The surface this nanobody covers on its target, a DinB family protein from Reichenbachiella sp., is a largely hydrophobic face of the C-terminal helix, together with nearby stretches from earlier in the chain. Every structure and binding outcome here was computed rather than measured.

Target: MTVDQLIHKLEEIYGGNPWHGASMTGLLSSVPNEHFSLPVSPGEKTISHILEHIIAWRQFAIEKLKENQSFDIPLNTEADWPKPQSSSNPKQYYLDRLNQSQRELLSLLKTKDDTWLNEDTHNKSYKNNYLIQGIVEHDLYHSGQIGIFNSLLVAQNNSN

Starting nanobody: ELQLVESGGGLVQAGGSLTVSCAASGFTSRIMFMGWSRQAPGKERELVAMILDWGETDYADTVEGRFTISRDNAKNTLYLQMNSLKPEDTAMYYCVAVTKVTPAALFRFDNYWGQGTQVTVSG

Computed backbone of the complex, before any changes:
């Protein structure tokens, strides 16, 4: 994929109207505010935890775009899965953080050309093209998880 | 439409073991998630174990190390092996499955629930 194609894909999954579903922001807008802090997995993770994880890996891509070669996220650590902070309005808090992440990610990508996509990601065995496509796939996967867990919370409230 | 039928509940002494199962049948989209929720009298439902389509599992802290969820895809059957049972595990145990609303759906899901099977732990 070219840089322009990757930018378009990131825009489509984030706030666009993809052919087969809601966008990421459309999904999150549909989640009730009180659901963001409820345990959704048996292991005490919440929708806010999943959003912290999404934002962390978007930040990883941002740091690689900035050529911060020493930046890394060790798997299965708090850097990988940051604890959410308390917020009286977690939906707006995470939409604002995702919007900031999206603007920075796209603005940095617009400074790159297709030559950069073929360069190795620093300290990784993959190319920058694979990195950015990986962020698209990661956002989609975890947004799907949020959708699954929100549907379970809705069903649980209806049966209580 | 997807139907879920639980079985294997019963009375067991504290410290004992029990396996409950959930048979899934009917036409549906791909099952993305299955799990076990329980409800004790006067309490809210609590998801205690889950398994994703690719085999990833998770457990509530109250049952971790004692309960094991597994799925037999050939039989479309979900299992919950419950060991070291406590009186606090007494509840109606419900099977839940989550499917896409259509095969092409990205973020739209339907839930299906069984009728439940009673587990009673004496002691």
């Amino acid at each position: 994929m070219t840089v322009d194609q990757l930018i378009h894909k990131l825009e489509e999954i984030y706030g666009g109207n993809p052919w087969h579903g809601a966008s990421m922001t459309g999904l999150l807008s549909s989640v009730p505010n009180e659901h963001f802090s409820l345990p959704v997995s048996p292991g005490e993770k919440t929708i806010s935890h999943i959003l912290e994880h999404i934002i962390a890996w978007r930040q990883f891509a941002i740091e690689k775009l900035k050529e911060n070669q020493s930046f890394d996220i060790p798997l299965n650590t708090e850097a990988d899965w940051p604890k959410p902070q308390s917020s009286s309005n977690p939906k707006q808090y995470y939409l604002d953080r995702l919007n900031q992440s999206q603007r920075e990610l796209l603005s940095l990508l617009k400074t790159k050309d297709d030559t950069w996509l073929n360069e190795d990601t620093h300290n990784k065995s993959y190319k920058n093209n694979y990195l950015i496509q990986g962020i698209v796939e990661h956002d989609l996967y975890h947004s799907g998880q949020i959708g699954i867990f929100n549907s379970l919370l809705v069903a649980q409230n209806n049966s209580n | 439409e997807l139907q879920l039928v639980e079985s294997g509940g019963g009375l067991v002494q504290a410290g004992g073991s029990l396996t409950v199962s959930c048979a899934a049948s009917g036409f549906t989209s791909r099952i993305m998630f299955m799990g076990w929720s329980r409800q004790a009298p006067g309490k809210e439902r609590e998801l205690v174990a889950m398994i994703l389509d690719w085999g990833e599992t998770d457990y509530a802290d109250t049952v971790e190390g004692r309960f094991t969820i597994s799925r037999d895809n050939a039989k479309n059957t979900l299992y919950l092996q419950m060991n070291s049972l406590k009186p606090e595990d007494t509840a109606m145990y419900y099977c839940v499955a989550v499917t896409k609303v259509t095969p092409a759906a990205l973020f739209r899901f339907d839930n299906y629930w069984g009728q439940g099977t009673q587990v009673t732990v004496s002691g």

Numbering is sequential along each chain and follows no antibody scheme. In the starting model, the binder's Phe33 and Val98 lay against target Ile148 and Leu152. From CDR3, Phe109 covered target Gly147 and Ile148, while Phe107 settled among target Ala22, Ser23, Leu27, Leu140, Ser143 and Gly144.

With L52T in place, the target was predicted to be engaged less well than by the starting design. Leu52 in CDR2 had only grazed target Tyr141 and Gln145, and the threonine variant could not be placed reliably. A shorter, more polar side chain may suit this spot poorly, but there were no trustworthy new contacts to check. The swap was dropped.

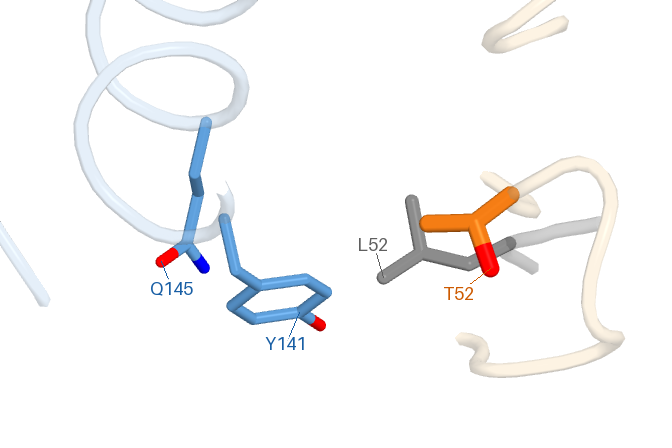
L52T beside target Tyr141 and Gln145, with the old side chain in gray, the new one in orange and target residues in blue. In every panel, a dashed line is a polar contact in that particular model; some don't hold up in repeat predictions, and the text doesn't count them.

For the modelled complex, M50Y plus L52F was an affinity-enhancing change. In CDR2, Met50 had rested on target Pro42 and Phe149, whereas Tyr50 lay against Phe149 and Glu44 and hydrogen-bonded to the latter. Binder Phe52 reached target Gln145, Ile148 and Phe149, where leucine had hardly met the helix. The larger rings probably filled the space better, though neither swap can be credited alone. Both were carried forward.

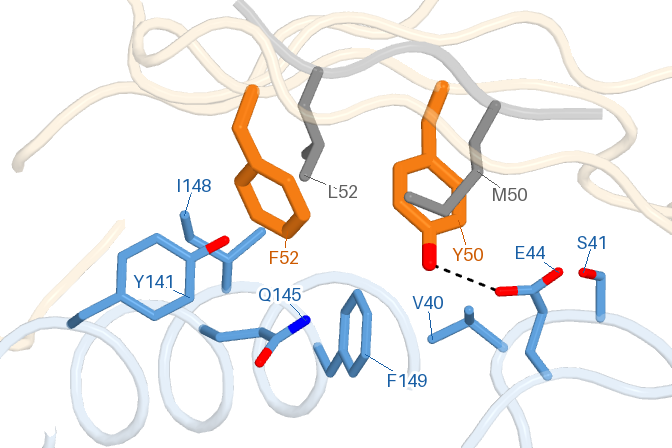
M50Y and L52F with target residues including Glu44, Gln145, Ile148 and Phe149.

A quick look at N111V: it seemed to help predicted binding, and it was kept. Asn111 in CDR3 had hydrogen-bonded to the side chain and backbone of target Ser151. Valine gave that up and nestled against target Ser151, Leu152 and Ala155. Hydrogen bonds at a surface must compete with water, so nonpolar contact with this end of the helix was plausibly worth more.

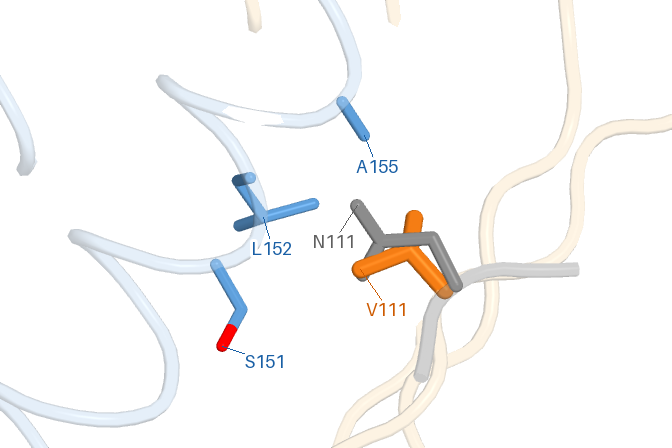
N111V with target Ser151, Leu152 and Ala155.

E56H with D58V, compared with the best design so far, was predicted to reduce affinity. In CDR2, Glu56 had hydrogen-bonded to target Tyr141 and Gln145, and Asp58 to target Ser41. The histidine found no lasting partner, and the valine only brushed target Glu44. Losing polar contacts with little in return is a likely cause, though the two swaps cannot be separated. Neither was kept.

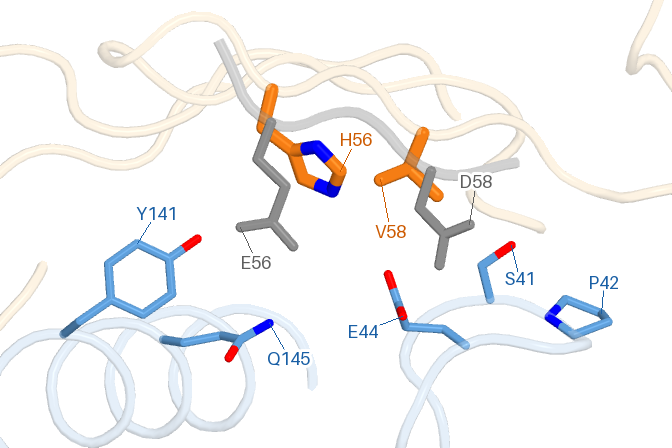
E56H and D58V with target Ser41, Pro42, Glu44, Tyr141 and Gln145.

The binder with F33I was expected to bind far less avidly than the best design so far. Phe33 in CDR1 had spanned target Ile148 and Leu152, while isoleucine scarcely reached Ile148. Hydrogen bonds from binder Trp54 to target Tyr141 and from binder Glu56 to target Gln145 also disappeared. Since isoleucine is hydrophobic too, the ring's reach and flat shape were probably what mattered. Phe33 stayed.

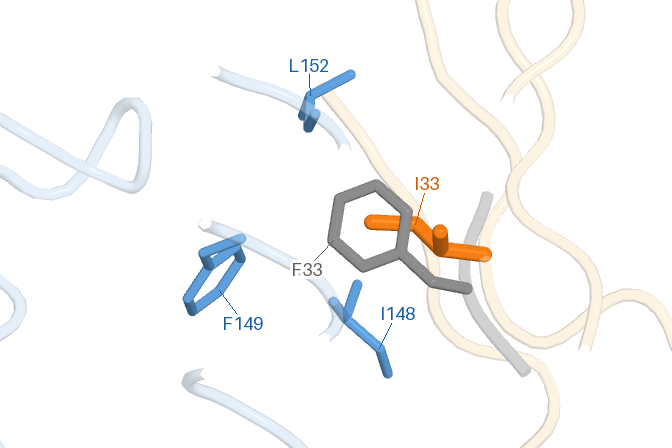
F33I with target Ile148, Phe149 and Leu152.

Introduced into this binder, M32R was an improvement for computed binding and was carried forward. Methionine and arginine at this CDR1 position both made only glancing contact with target Ile148, so the contacts do not explain the gain.

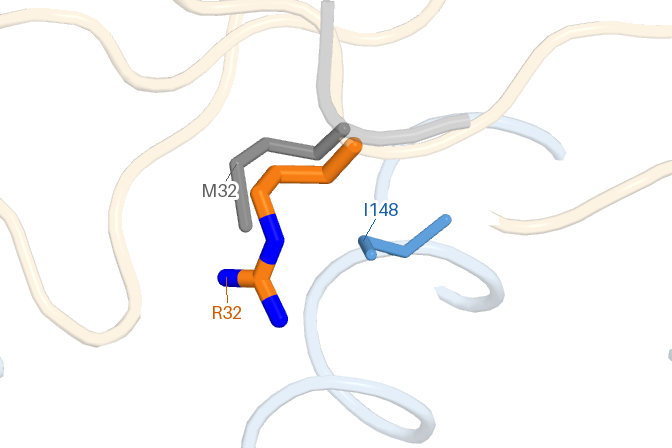
M32R with target Ile148.

With D58E in place, the target was predicted to be engaged about as well as by the best design so far. Binder Asp58 by now only skimmed target Pro42 and Gly43, and glutamate held no consistent contact. Binder Trp54 and Glu56 both let go of target Gln145 at no evident cost. The length of this acid seemed unimportant, and Asp58 was retained.

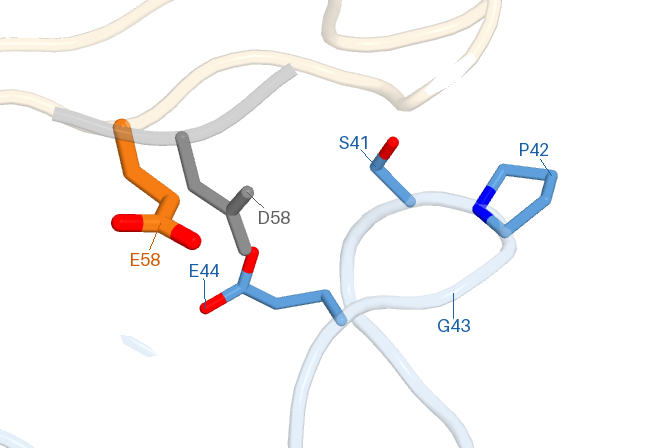
D58E with target Ser41, Pro42, Gly43 and Glu44.

For the binder in its computed complex, Y50F with F107V was an affinity-reducing change. Binder Tyr50 had contacted target Pro42 and Phe149, whereas phenylalanine sat on Ser41 and Pro42, off the helix. At binder position 107, valine kept target Ala22, Leu27 and Ser143 but lost Ser23 and Gly144. Either the shifted ring or a less completely filled hollow could have been responsible, and both swaps were discarded.

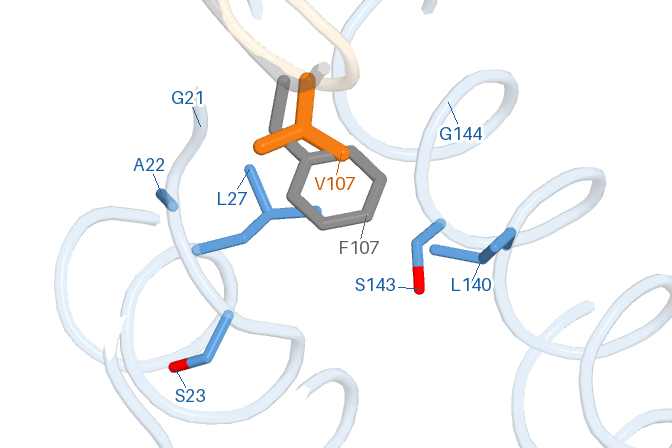
F107V with target residues including Ala22, Ser23, Leu27, Ser143 and Gly144.

A quick pass on F52Q plus F109Y: the pair seemed binding-neutral in the prediction. Binder Phe52 had pressed on target Gln145, Ile148 and Phe149, while glutamine only grazed Gln145 and Phe149. Binder Tyr109 kept the contacts with target Gly147 and Ile148 and added Gly144, including a hydrogen bond to its backbone. A gain may have offset a loss, or both swaps may have mattered little. Neither was adopted.

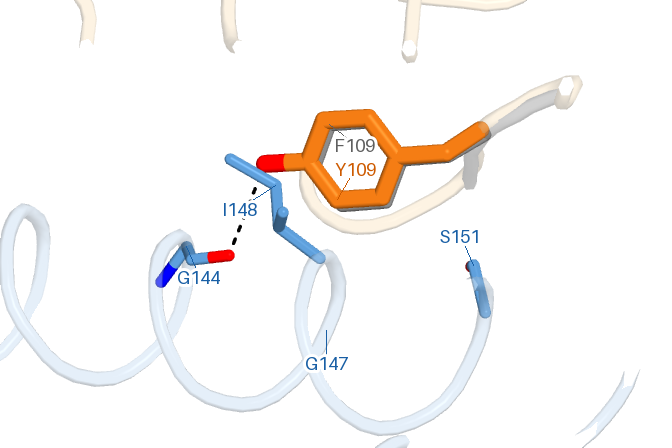
F109Y with target Gly144, Gly147, Ile148 and Ser151.

E56D, set against the best design so far, was predicted to preserve affinity. The shorter acid still hydrogen-bonded to target Tyr141 but no longer to Gln145, which again suggested that the Gln145 bond was dispensable. The binder kept Glu56.

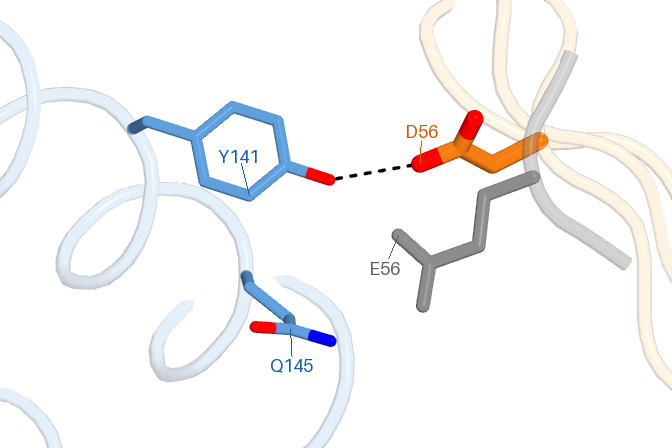
E56D with target Tyr141 and Gln145.

The binder with Y59L was expected to hold the target about as avidly as the best design so far. Tyrosine and leucine at this CDR2 position each just brushed target Pro42, so there was apparently little to gain or lose. Tyr59 remained.

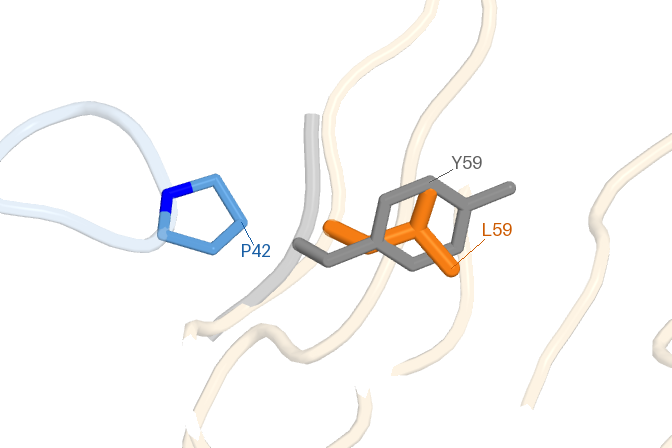
Y59L with target Pro42.

Introduced into CDR3, L106I was a neutral change for modelled binding. Leucine had lightly touched target Ala22 and Leu140, and isoleucine kept only the faint Ala22 contact. Side-chain branching probably counts for little at such a loosely fitted edge. The swap was not taken up.

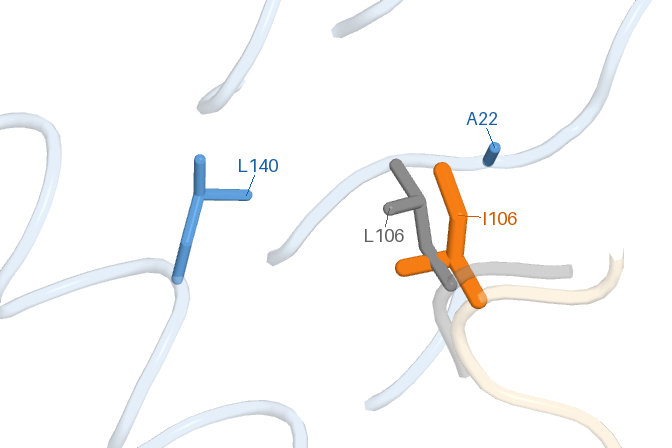
L106I with target Ala22 and Leu140.

With Y50I in place, predicted engagement of the target was far worse than for the best design so far. Isoleucine contacted target Pro42 and Phe149 just as tyrosine had. Binder Trp54 and Glu56 lost their hold on target Gln145, but that had also happened harmlessly with D58E, so the contacts do not account for the drop. A branched side chain may simply fit between loop and helix less well than a flat ring. Tyr50 stayed.

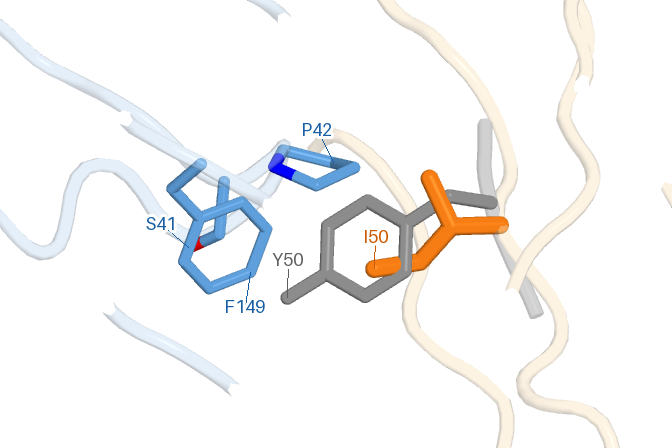
Y50I with target Ser41, Pro42 and Phe149.

For the predicted complex, W54G was an affinity-enhancing change, and it was kept. Trp54 in CDR2 had lain against target Tyr141 and Gln145 and hydrogen-bonded to Tyr141, which glycine hardly touched. Meanwhile, binder Phe109 gained contact with target Gly144, and binder Leu47 with target Val40. Removing the bulky ring, or freeing the loop's backbone, may have let the rest of the nanobody seat better.

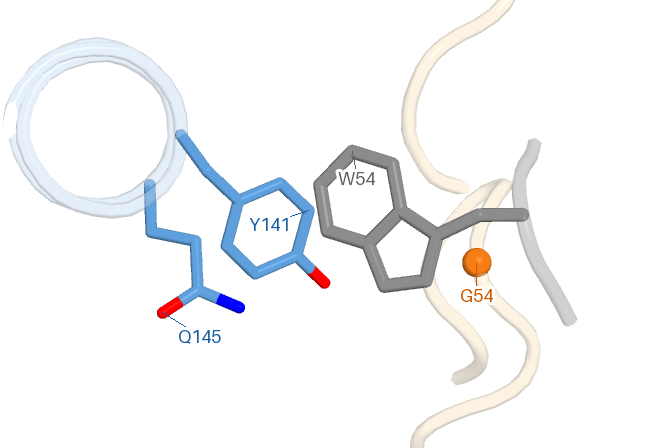
W54G with target Tyr141 and Gln145.

A quick check of Y50Q with F109M: the pair seemed to hurt predicted binding badly. Binder Tyr50 had leaned on target Phe149, and binder Phe109 had covered target Gly144, Gly147 and Ile148. With both rings replaced by flexible chains, no dependable binding arrangement emerged. Glycines leave a flat patch on a helix that suits an aromatic ring, so losing that fit may have contributed, but the blame cannot be divided. Both swaps were dropped.

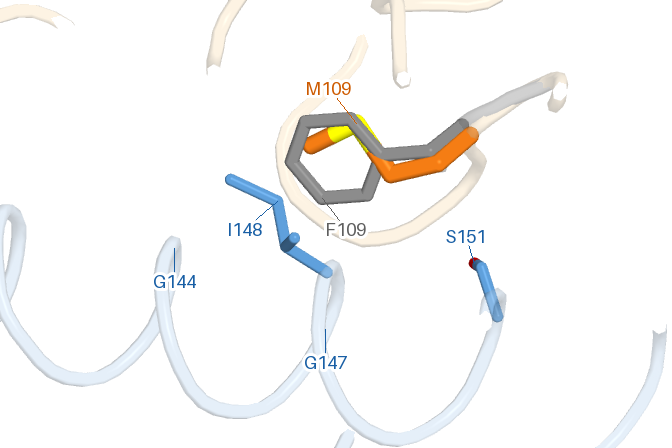
F109M, laid onto the earlier design's pose, with target Gly144, Gly147, Ile148 and Ser151.

The best design overall carried M32R, M50Y, L52F, W54G and N111V. It ranked far above the start in predicted binding, and its interface was modelled with confidence.

Final nanobody: ELQLVESGGGLVQAGGSLTVSCAASGFTSRIRFMGWSRQAPGKERELVAYIFDGGETDYADTVEGRFTISRDNAKNTLYLQMNSLKPEDTAMYYCVAVTKVTPAALFRFDVYWGQGTQVTVSG

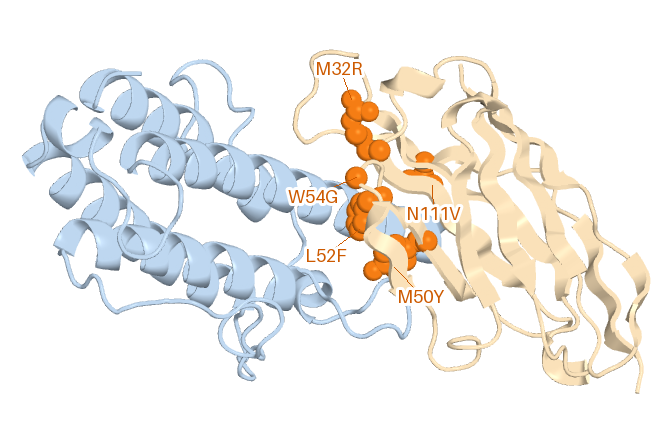
The whole final complex, with the target in pale blue, the binder in pale orange and the side chains that differ from the start as orange spheres.

What the predictions favored against this target was aromatic and nonpolar coverage of its C-terminal helix. That meant binder Phe33, alongside Val98, on target Ile148 and Leu152, binder Tyr50 on target Phe149, and a small hydrophobic residue at binder position 111 against target Ser151 and Ala155. Binder Phe52 beside target Phe149, binder Phe107 between target Leu27 and Ser143, and binder Phe109 over the helix glycines completed the interface, although the evidence for those rings came from paired swaps.

Around that core, the predictions preferred glycine to tryptophan at binder position 54 and, for unclear reasons, arginine at 32, while tolerating the swaps tried singly at 56, 58, 59 and 106. They argued against isoleucine in place of the rings at 33 or 50, threonine at 52, removing the acids at 56 and 58 together, and giving up the ring at 107 or 109 along with Tyr50.